# Mutating an antibody Fv against a DUF2283 domain-containing protein from the TACK group

Target sequence: MEKDRIVMSYDKDADTVYISFGKPRKAVSEEIDPYVIVRRDPKTKEMVGITITNFSKYFETKKRLSIETPAS

Starting design: VH: QVQLVESGPGLVQPSQSLSITCTVSGFSLTDYLIHWVRQSPGKGLEWLGVIFFDGHSNYNAAFISRLSITKDNSKSQVFFKMNSLQPNDTAVYYCDRLDYGKGPEYYWGQGTLVTVSA VL: DVLMTQSPLSLPVSLGDQASISCRSSQTVLDSNGENNLEWYLQKPGQSPKLLIYKASNRAYGVPDRFSGSGSGTDFTLKISRVEAEDLGVYYCFQTRGEPLTFGGGTKLEIK

A model of the two together, with the target as the first chain:
């Protein structure tokens, strides 16, 4: 398989981190908790990205964030 | 100043594809998300999707099977392509710089009317 | 999907009246910070929508203080303390809490 990149982008004004896996893909969003949204290709069910909202405020009280990957 | 301008075909025949180009100025597409919204008499304002900094895109599930949003950062252009148009797809189509409601800055294009002939 | 319901659909007023527009969402629009991801827009004929209020109660740049937003969770109100001719048009509420982002059906503010 071809190696894919992980790209992380931070929108300071929205305090939101976008994490993308591999080449650009189409997705729909699924909120898995109040801070975390998984972006998934609805046909293949592949997780193509993660959005973390209120990023800096989340880590004011916490040291790590763990995300279970959805079943493919 | 920040500006978004939609350019589309005006008239589309049933079952054909729609292509709209959103040209932006005053900011870089590598720094901001671009959303697409349409406005029609039958369904009002509908959010269609968004393209991210890195070219990934999210869609309203009702449209994802026939809609693709892409961009060319070096040309400051976002491309909207929707297949299999029908008369109820007649609407004004907008590209927008929105921040998911987090701040006071927002920018909408002027919109482009697309009419799908009956 | 979050359904946004506005009332009234049409609001006839005289200039100088106070106007009040309601928006109700089918699910909470509060985010994990306790902020309401709810916006109000005004669309005048022939124009794109223009932002009035973000986060339910904050005025966008250049919006007169006769506009105020209130509410939380699922029930929101936009008030205009003294309607001027430039305020006429269609008002929309818009939620950004979850995708798909969704708009209310609109409220037309018009002269009696």
């Amino acid at each position: 398989m071809e190696k894919d990149r992980i790209v992380m982008s931070y929108d300071k004004d929205a305090d939101t981190v976008y994490i993308s896996f591999g080449k650009p893909r189409k997705a729909v969003s699924e909120e898995i908790d109040p801070y975390v949204i998984v972006r998934r290709d609805p046909k293949t069910k592949e997780m193509v990205g993660i959005t973390i909202t209120n990023f800096s405020k989340y880590f004011e009280t916490k040291k790590r964030l763990s995300i279970e990957t959805p079943a493919s | 100043q920040v500006q978004l301008v939609e350019s589309g075909p005006g008239l589309v025949q049933p079952s054909q594809s729609l292509s709209i180009t959103c040209t932006v100025s005053g900011f870089s597409l590598t720094d901001y998300l671009i959303h697409w919204v349409r406005q029609s008499p039958g369904k009002g304002l509908e959010w269609l999707g968004v393209i991210f900094f890195d070219g990934h895109s999210n869609y309203n599930a009702a449209f994802i099977s026939r809609l693709s949003i892409t961009k060319d950062n070096s040309k400051s252009q976002v491309f909207f392509k929707m297949n299999s148009l029908q008369p109820n797809d007649t609407a004004v189509y907008y590209c927008d710089r929105l921040d998911y409601g987090k701040g006071p800055e927002y920018y909408w294009g002027q919109g482009t009317l697309v009419t799908v002939s009956a | 999907d979050v359904l946004m319901t506005q009332s009234p659909l049409s609001l006839p007023v005289s200039l100088g009246d106070q106007a009040s527009i309601s928006c109700r969402s089918s699910q909470t629009v509060l985010d994990s910070n306790g902020e309401n991801n709810l916006e109000w827009y005004l669309q005048k004929p022939g124009q794109s929508p223009k932002l009035l209020i973000y986060k339910a109660s904050n005025r966008a740049y250049g919006v007169p203080d006769r506009f105020s937003g209130s509410g939380s969770g699922t029930d929101f109100t936009l008030k205009i303390s003294r309607v001027e001719a430039e305020d006429l048009g269609v008002y929309y509420c818009f939620q950004t809490r979850g995708e798909p982002l969704t708009f209310g059906g609109g409220t037309k503010l018009e002269i009696k």

All structures and changes in binding described here were predicted by a computational model, and none was measured.

## H:S57E

The first design, H:S57E, was strongly disfavored by the calculation. (H: and L: mark the antibody's heavy and light chains, each numbered sequentially, and residues without a prefix belong to the target.)

H:S57, in CDR-H2, had formed backbone-to-backbone hydrogen bonds with R25 and A27. With glutamate there, the model could not place the antibody on the target with confidence. Glutamate offers the same backbone groups as serine, so the old contacts do not explain the result. The starting design was kept.

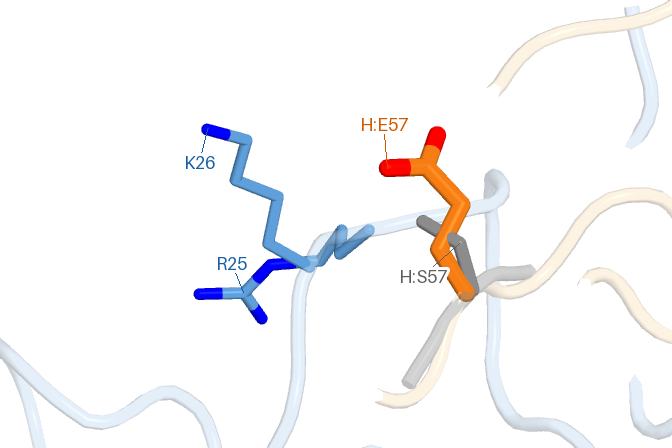
H:S57E beside R25 and K26, with the old side chain in gray, the new one in orange and target residues in blue. The close-ups each come from a single predicted structure, whose polar contacts are dashed; the discussion ignores those that don't recur across predictions.

## L:S32P

With L:S32P, the modelled interaction got stronger. The serine, in CDR-L1, had rested against P34 and Y35 and hydrogen-bonded to N54. Proline gave up the hydrogen bond but stayed against P34 and Y35.

A proline ring is a good nonpolar partner for another proline and a tyrosine, and it also restricts the motion of its own loop. Either property may have outweighed the lost bond. This became the best design so far.

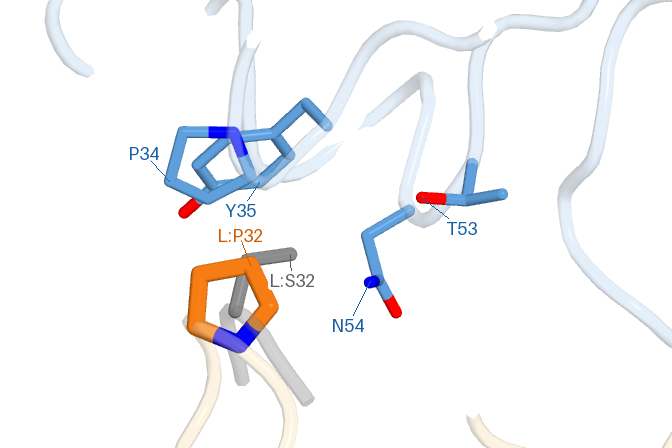
L:S32P with target residues P34, Y35, T53 and N54.

## L:E99A

L:E99A weakened the modelled interaction. The glutamate in CDR-L3 had lain against S29 and formed a hydrogen bond with it, whereas the short alanine only grazed that residue.

Elsewhere, H:N58 picked up contact with V28 and H:K102 with D13, while L:D31 replaced L:N33 as a hydrogen-bond partner of N54. These shifts apparently did not make up for losing a side chain that could reach the S29 hydroxyl. The glutamate stayed.

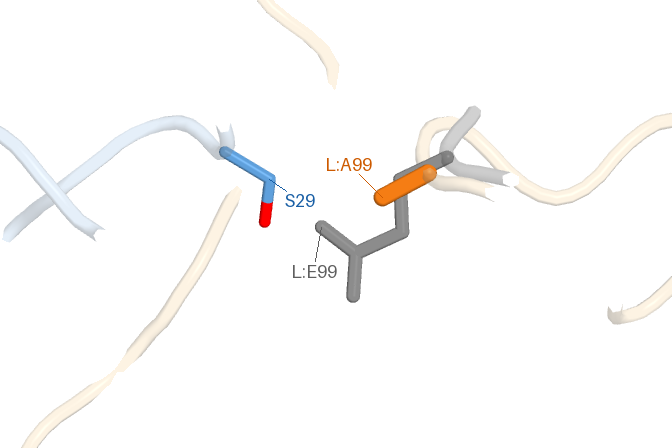
L:E99A next to target residue S29.

## H:K102A

The calculation strongly disfavored H:K102A. In the best design so far, this CDR-H3 lysine lay against A14, and trimming it to alanine left no reliable prediction of the complex.

Lysine has a long hydrocarbon stem and a charged tip. The stem may be needed to reach A14, and the tip may suit a target loop that also carries the acidic D13, though both ideas are inferences. The mutation was dropped.

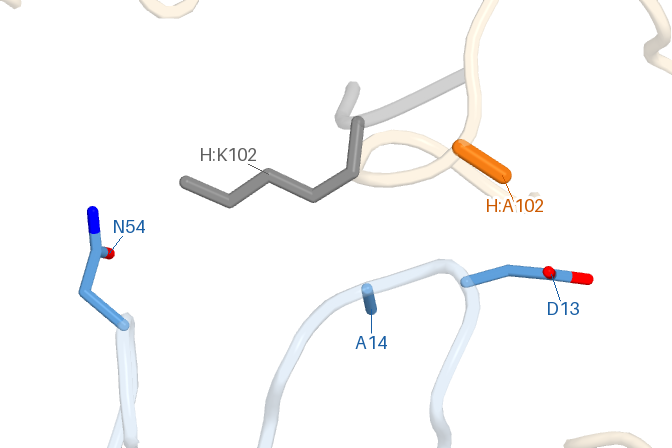
H:K102A with target residues D13, A14 and N54.

## H:N58Q

H:N58Q was also heavily disfavored by the calculation. The asparagine in CDR-H2 had hydrogen-bonded to S29 while sitting against R39, and the glutamine version yielded no trustworthy binding arrangement.

Glutamine carries the same amide on a side chain one carbon longer. That so small a change cost so much suggests that the amide has to sit at just the right distance from the backbone. H:N58 was retained.

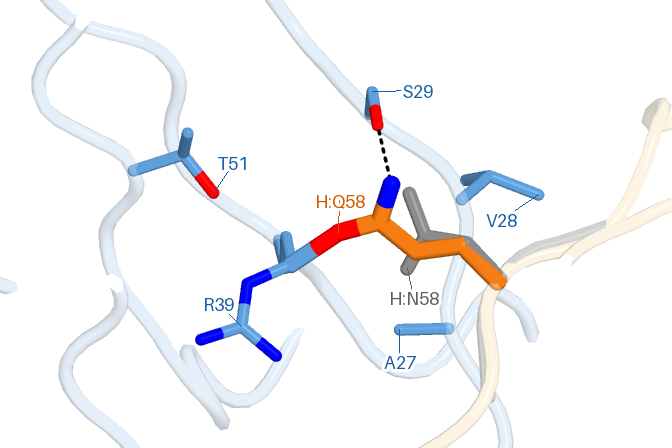
H:N58Q among target residues A27, V28, S29, R39 and T51.

## H:G55D

The next design, H:G55D, was favored by the calculation. Glycine at this CDR-H2 position had only brushed P24, and aspartate supplied a side chain that settled against the proline ring.

No new hydrogen bond or salt bridge appeared, so the benefit may have come from the added surface contact rather than the charge. H:G55D joined L:S32P in the best design so far.

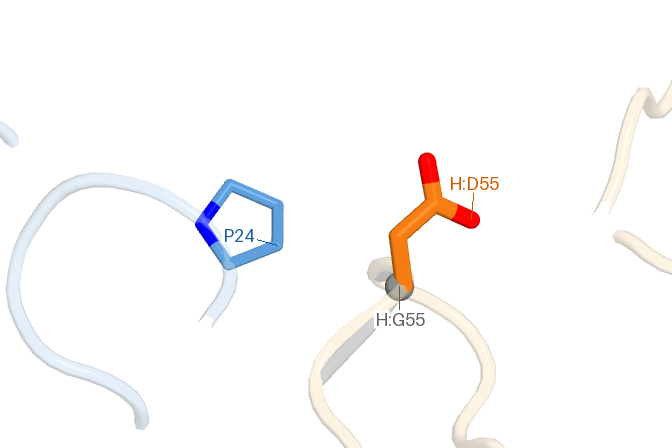
H:G55D beside target residue P24.

## H:L33N, H:F52Y, H:Y59P and L:P32V

Combining H:L33N, H:F52Y, H:Y59P and L:P32V made the modelled interaction much weaker, and no dependable complex emerged. Beforehand, H:L33 in CDR-H1 had lightly touched Y18, H:F52 had packed against Y18 and R39, and L:P32 had met P34 and Y35. H:Y59 had lain along K26 and paired its backbone with that of A27.

H:Y59P is a plausible suspect, because proline lacks the backbone NH used in such pairing. The other mutations made nonpolar side chains more polar or removed the CDR-L1 proline, however, so the blame cannot be assigned. None was kept.

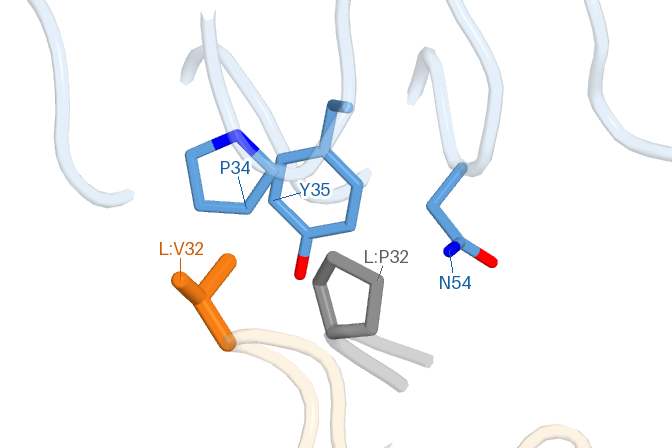
L:P32V with target residues P34, Y35 and N54.

## H:F52L, H:S57E, L:N37L and L:G98K

Together, H:F52L, H:S57E, L:N37L and L:G98K strengthened the modelled interaction. H:L52 packed against Y18 and R39 as phenylalanine had, so an aromatic ring was not required there. H:E57 preserved the backbone bonds to R25 and A27 and added contact with K26, a chemically reasonable neighbor for an acidic side chain.

On the light chain, position 37 in CDR-L1 had no lasting contact with the target before or after. L:K98 in CDR-L3 just reached E31, where glycine had made no stable contact. H:K102 also regained a hydrogen bond to N54 that it had made in the starting design.

H:S57E alone had been strongly disfavored in the starting design, so its effect seems to depend on the surrounding sequence. No single mutation can take the credit, and all four were carried forward.

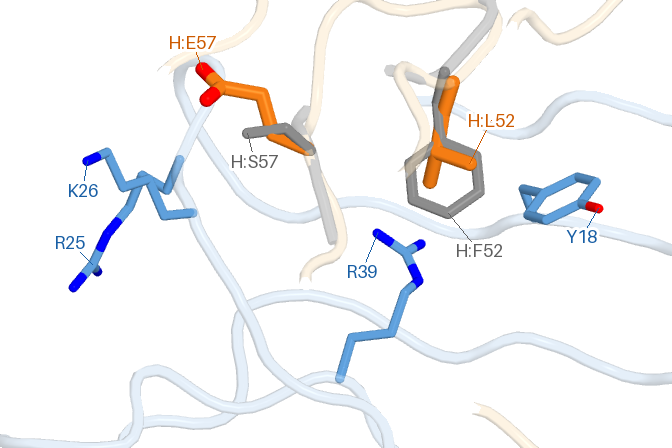
H:S57E and H:F52L with target residues Y18, R25, K26 and R39.

## H:L52F, H:N58G, L:D31E and L:P32Y

The set H:L52F, H:N58G, L:D31E and L:P32Y was strongly disfavored by the calculation. H:F52 still met Y18 and R39, and L:Y32 still met P34 and Y35. L:E31 even formed a hydrogen bond to N54, which the shorter aspartate had only skimmed.

The clearest loss was at H:G58, which gave up both the S29 hydrogen bond and the R39 contact and merely grazed A27. H:H56 also lost its bond to the G22 backbone and its packing against K23, and H:I64 left V28. This fits the earlier sensitivity of H:N58, although the glycine was not tested alone. The set was discarded.

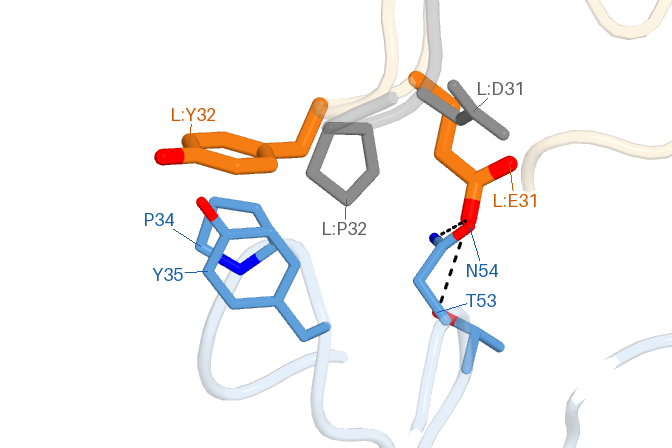
L:P32Y and L:D31E with target residues P34, Y35, T53 and N54.

## H:L33P

H:L33P produced a much weaker modelled interaction. The leucine had made only slight contact with Y18, and proline made no persistent contact at all. H:H56 lost its bond to the G22 backbone, while L:K98 gained a salt bridge with E31.

These changes seem too small to explain the penalty. Proline may have distorted CDR-H1 or removed support for the neighboring CDR-H2. Leucine remained in place.

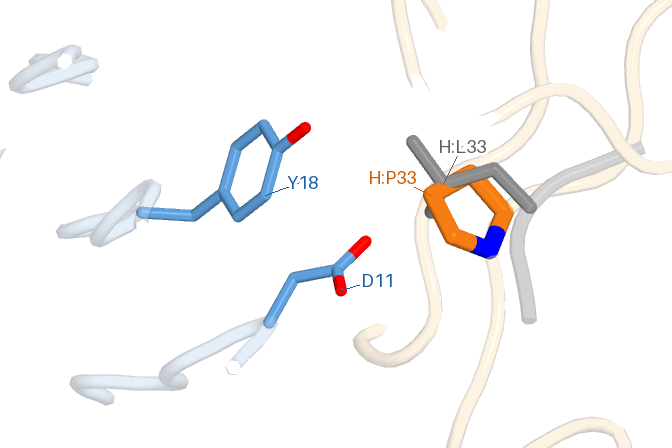
H:L33P near target residues D11 and Y18.

## H:F53I, H:D54E, H:Y59E and L:P32R

A design carrying H:F53I, H:D54E, H:Y59E and L:P32R was sharply disfavored by the calculation. H:F53 in CDR-H2 had spanned S9, D11 and Y18, but isoleucine reached only S9. Lengthening H:D54 to glutamate moved its hydrogen bond from S20 to S9 and brought it against V7.

H:E59 kept the K26 contact and the backbone pairing with A27, and L:R32 stayed against P34 and Y35. The framework residues H:A61 and H:I64 both lost V28. Reduced coverage of the strands around Y18 and V28 may have contributed, but the effects cannot be separated. The best design so far was unchanged.

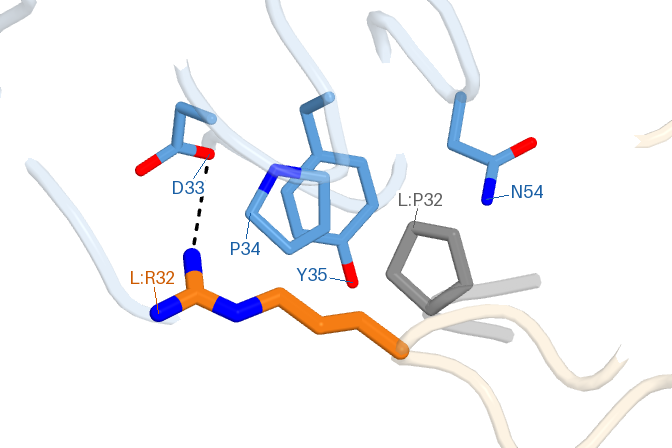
L:P32R with target residues D33, P34, Y35 and N54.

## H:H56M

The modelled interaction got weaker with H:H56M. The CDR-H2 histidine had nestled against S20, K23 and P24 and hydrogen-bonded to the backbone of G22 and K23. Methionine touched S20, P24 and R25 but made neither bond.

Filling the space was apparently not enough. This target loop seems to prefer a side chain with polar atoms that can engage its backbone, so histidine was kept.

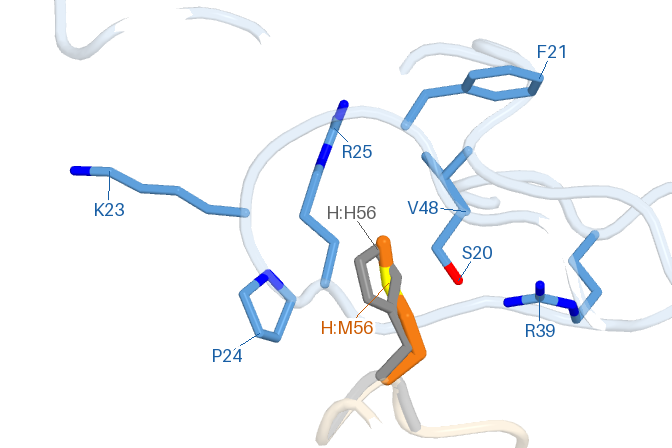
H:H56M among target residues S20, F21, K23, P24, R25, R39 and V48.

## H:D55L, H:D99S, H:Y100K and L:K98A

The combination of H:D55L, H:D99S, H:Y100K and L:K98A left the modelled interaction about the same. H:L55 rested on P24 just as aspartate had, consistent with contact mattering more than charge there. The other mutations removed only faint contacts: those of the CDR-H3 residues H:D99 and H:Y100 with A14 and Y18, respectively, and that of L:K98 with E31.

Meanwhile, H:D54 gained contact with V7 and H:H56 bonded to the R25 backbone, while H:F53 lost Y18 and H:I64 lost its backbone bond to K26. Gains and losses may have cancelled. The mutations were not adopted.

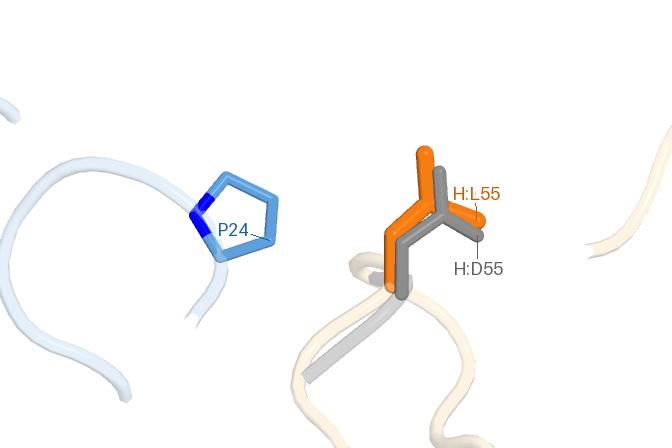
H:D55L beside target residue P24.

## H:L33V, H:L52F, H:D54H and H:Y100K

The calculation strongly disfavored the group H:L33V, H:L52F, H:D54H and H:Y100K. H:H54 leaned on S9 and Y18 in place of the aspartate's hydrogen bond to S20, and H:F52 touched Y18 but no longer R39. H:V33 lost the light contact with Y18, and H:K100 brushed A14 instead of Y18.

The rest of CDR-H2 rearranged too. H:F53 lost S9, and H:H56 traded its bonds to the G22 and K23 backbone for a bond to S20 and contact with R39. The H:E57 backbone also bonded to R39. The loop appears to have shifted into a poorer fit, though no one mutation can be singled out. All were dropped.

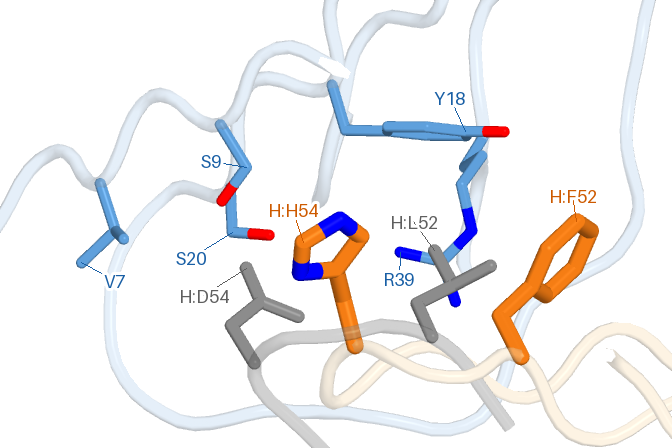
H:D54H and H:L52F with target residues V7, S9, Y18, S20 and R39.

## L:K98L

L:K98L was neither favored nor disfavored by the calculation. Leucine packed against E31, which lysine had only just reached.

Swapping a positive side chain for a nonpolar one beside this glutamate made little difference, suggesting that the lysine's charge contributed little. L:K98 stayed.

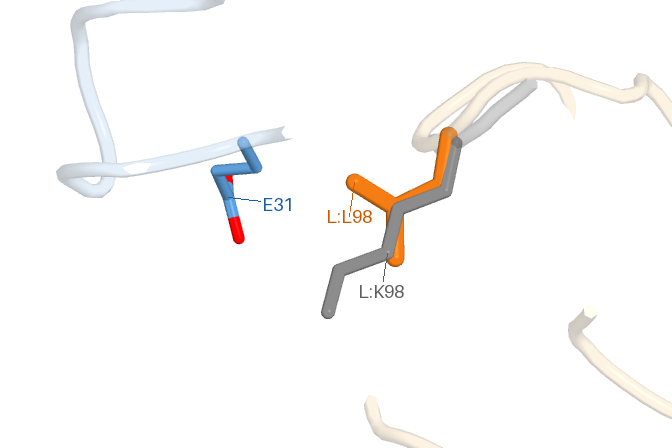
L:K98L next to target residue E31.

## H:F53P

H:F53P made the modelled interaction weaker. Phenylalanine had covered S9, D11 and Y18, while proline kept no steady hold on the target. A new hydrogen bond from L:D31 to N54 did not compensate.

A broad aromatic ring can lie across neighboring strands, whereas proline has little reach and may also bend the loop. Phenylalanine was retained.

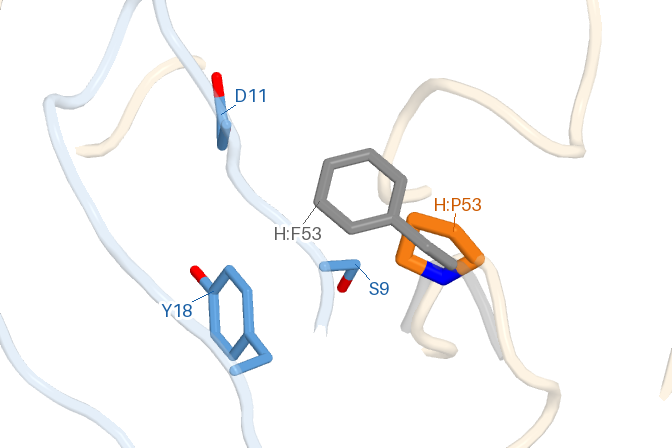
H:F53P with target residues S9, D11 and Y18.

## The final design

The best design overall carried H:F52L, H:G55D, H:S57E, L:S32P, L:N37L and L:G98K. Its modelled interaction was much stronger than that of the starting design, and its interface was predicted with confidence.

Final sequences: VH: QVQLVESGPGLVQPSQSLSITCTVSGFSLTDYLIHWVRQSPGKGLEWLGVILFDDHENYNAAFISRLSITKDNSKSQVFFKMNSLQPNDTAVYYCDRLDYGKGPEYYWGQGTLVTVSA VL: DVLMTQSPLSLPVSLGDQASISCRSSQTVLDPNGENLLEWYLQKPGQSPKLLIYKASNRAYGVPDRFSGSGSGTDFTLKISRVEAEDLGVYYCFQTRKEPLTFGGGTKLEIK

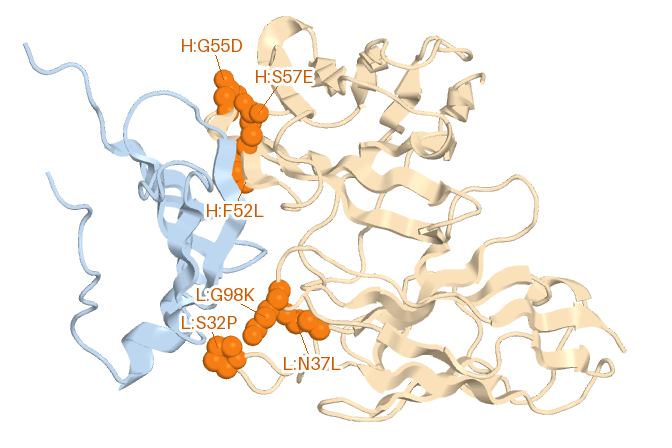
The final complex, with the target in pale blue, the antibody in pale orange and side chains that differ from the start as orange spheres.

## What this target wants from a binder

In the predictions, CDR-H2 carried much of the interface. They favored an aromatic ring at H:53 over S9, D11 and Y18, histidine at H:56 for the G22 and K23 backbone, and asparagine at H:58 against S29 and R39. A side chain at H:55 to meet P24 was preferred to glycine. Leucine at H:52 suited Y18 and R39, and aspartate at H:54 bonded to S20, though both were tested only in combinations.

The backbones of H:57 and H:59 paired with the target at R25 and A27, with glutamate at H:57 accepted in one sequence context but not another. Framework residues H:A61, H:I64, H:L67 and H:S68 extended the contact around K26 to V28.

Beyond that region, the predictions favored lysine at H:102 by A14 and N54, proline at L:32 against P34 and Y35, and glutamate at L:99 for S29. L:N33 bonded to N54 and L:R97 formed a salt bridge with E31, but neither was varied. L:98 accepted lysine or leucine about equally.

The calculation argued against proline at H:33 or H:53, alanine at H:102 or L:99, methionine at H:56 and even a small lengthening of H:N58. Every design that replaced H:D54 or H:Y59 was also strongly disfavored, although always alongside other mutations.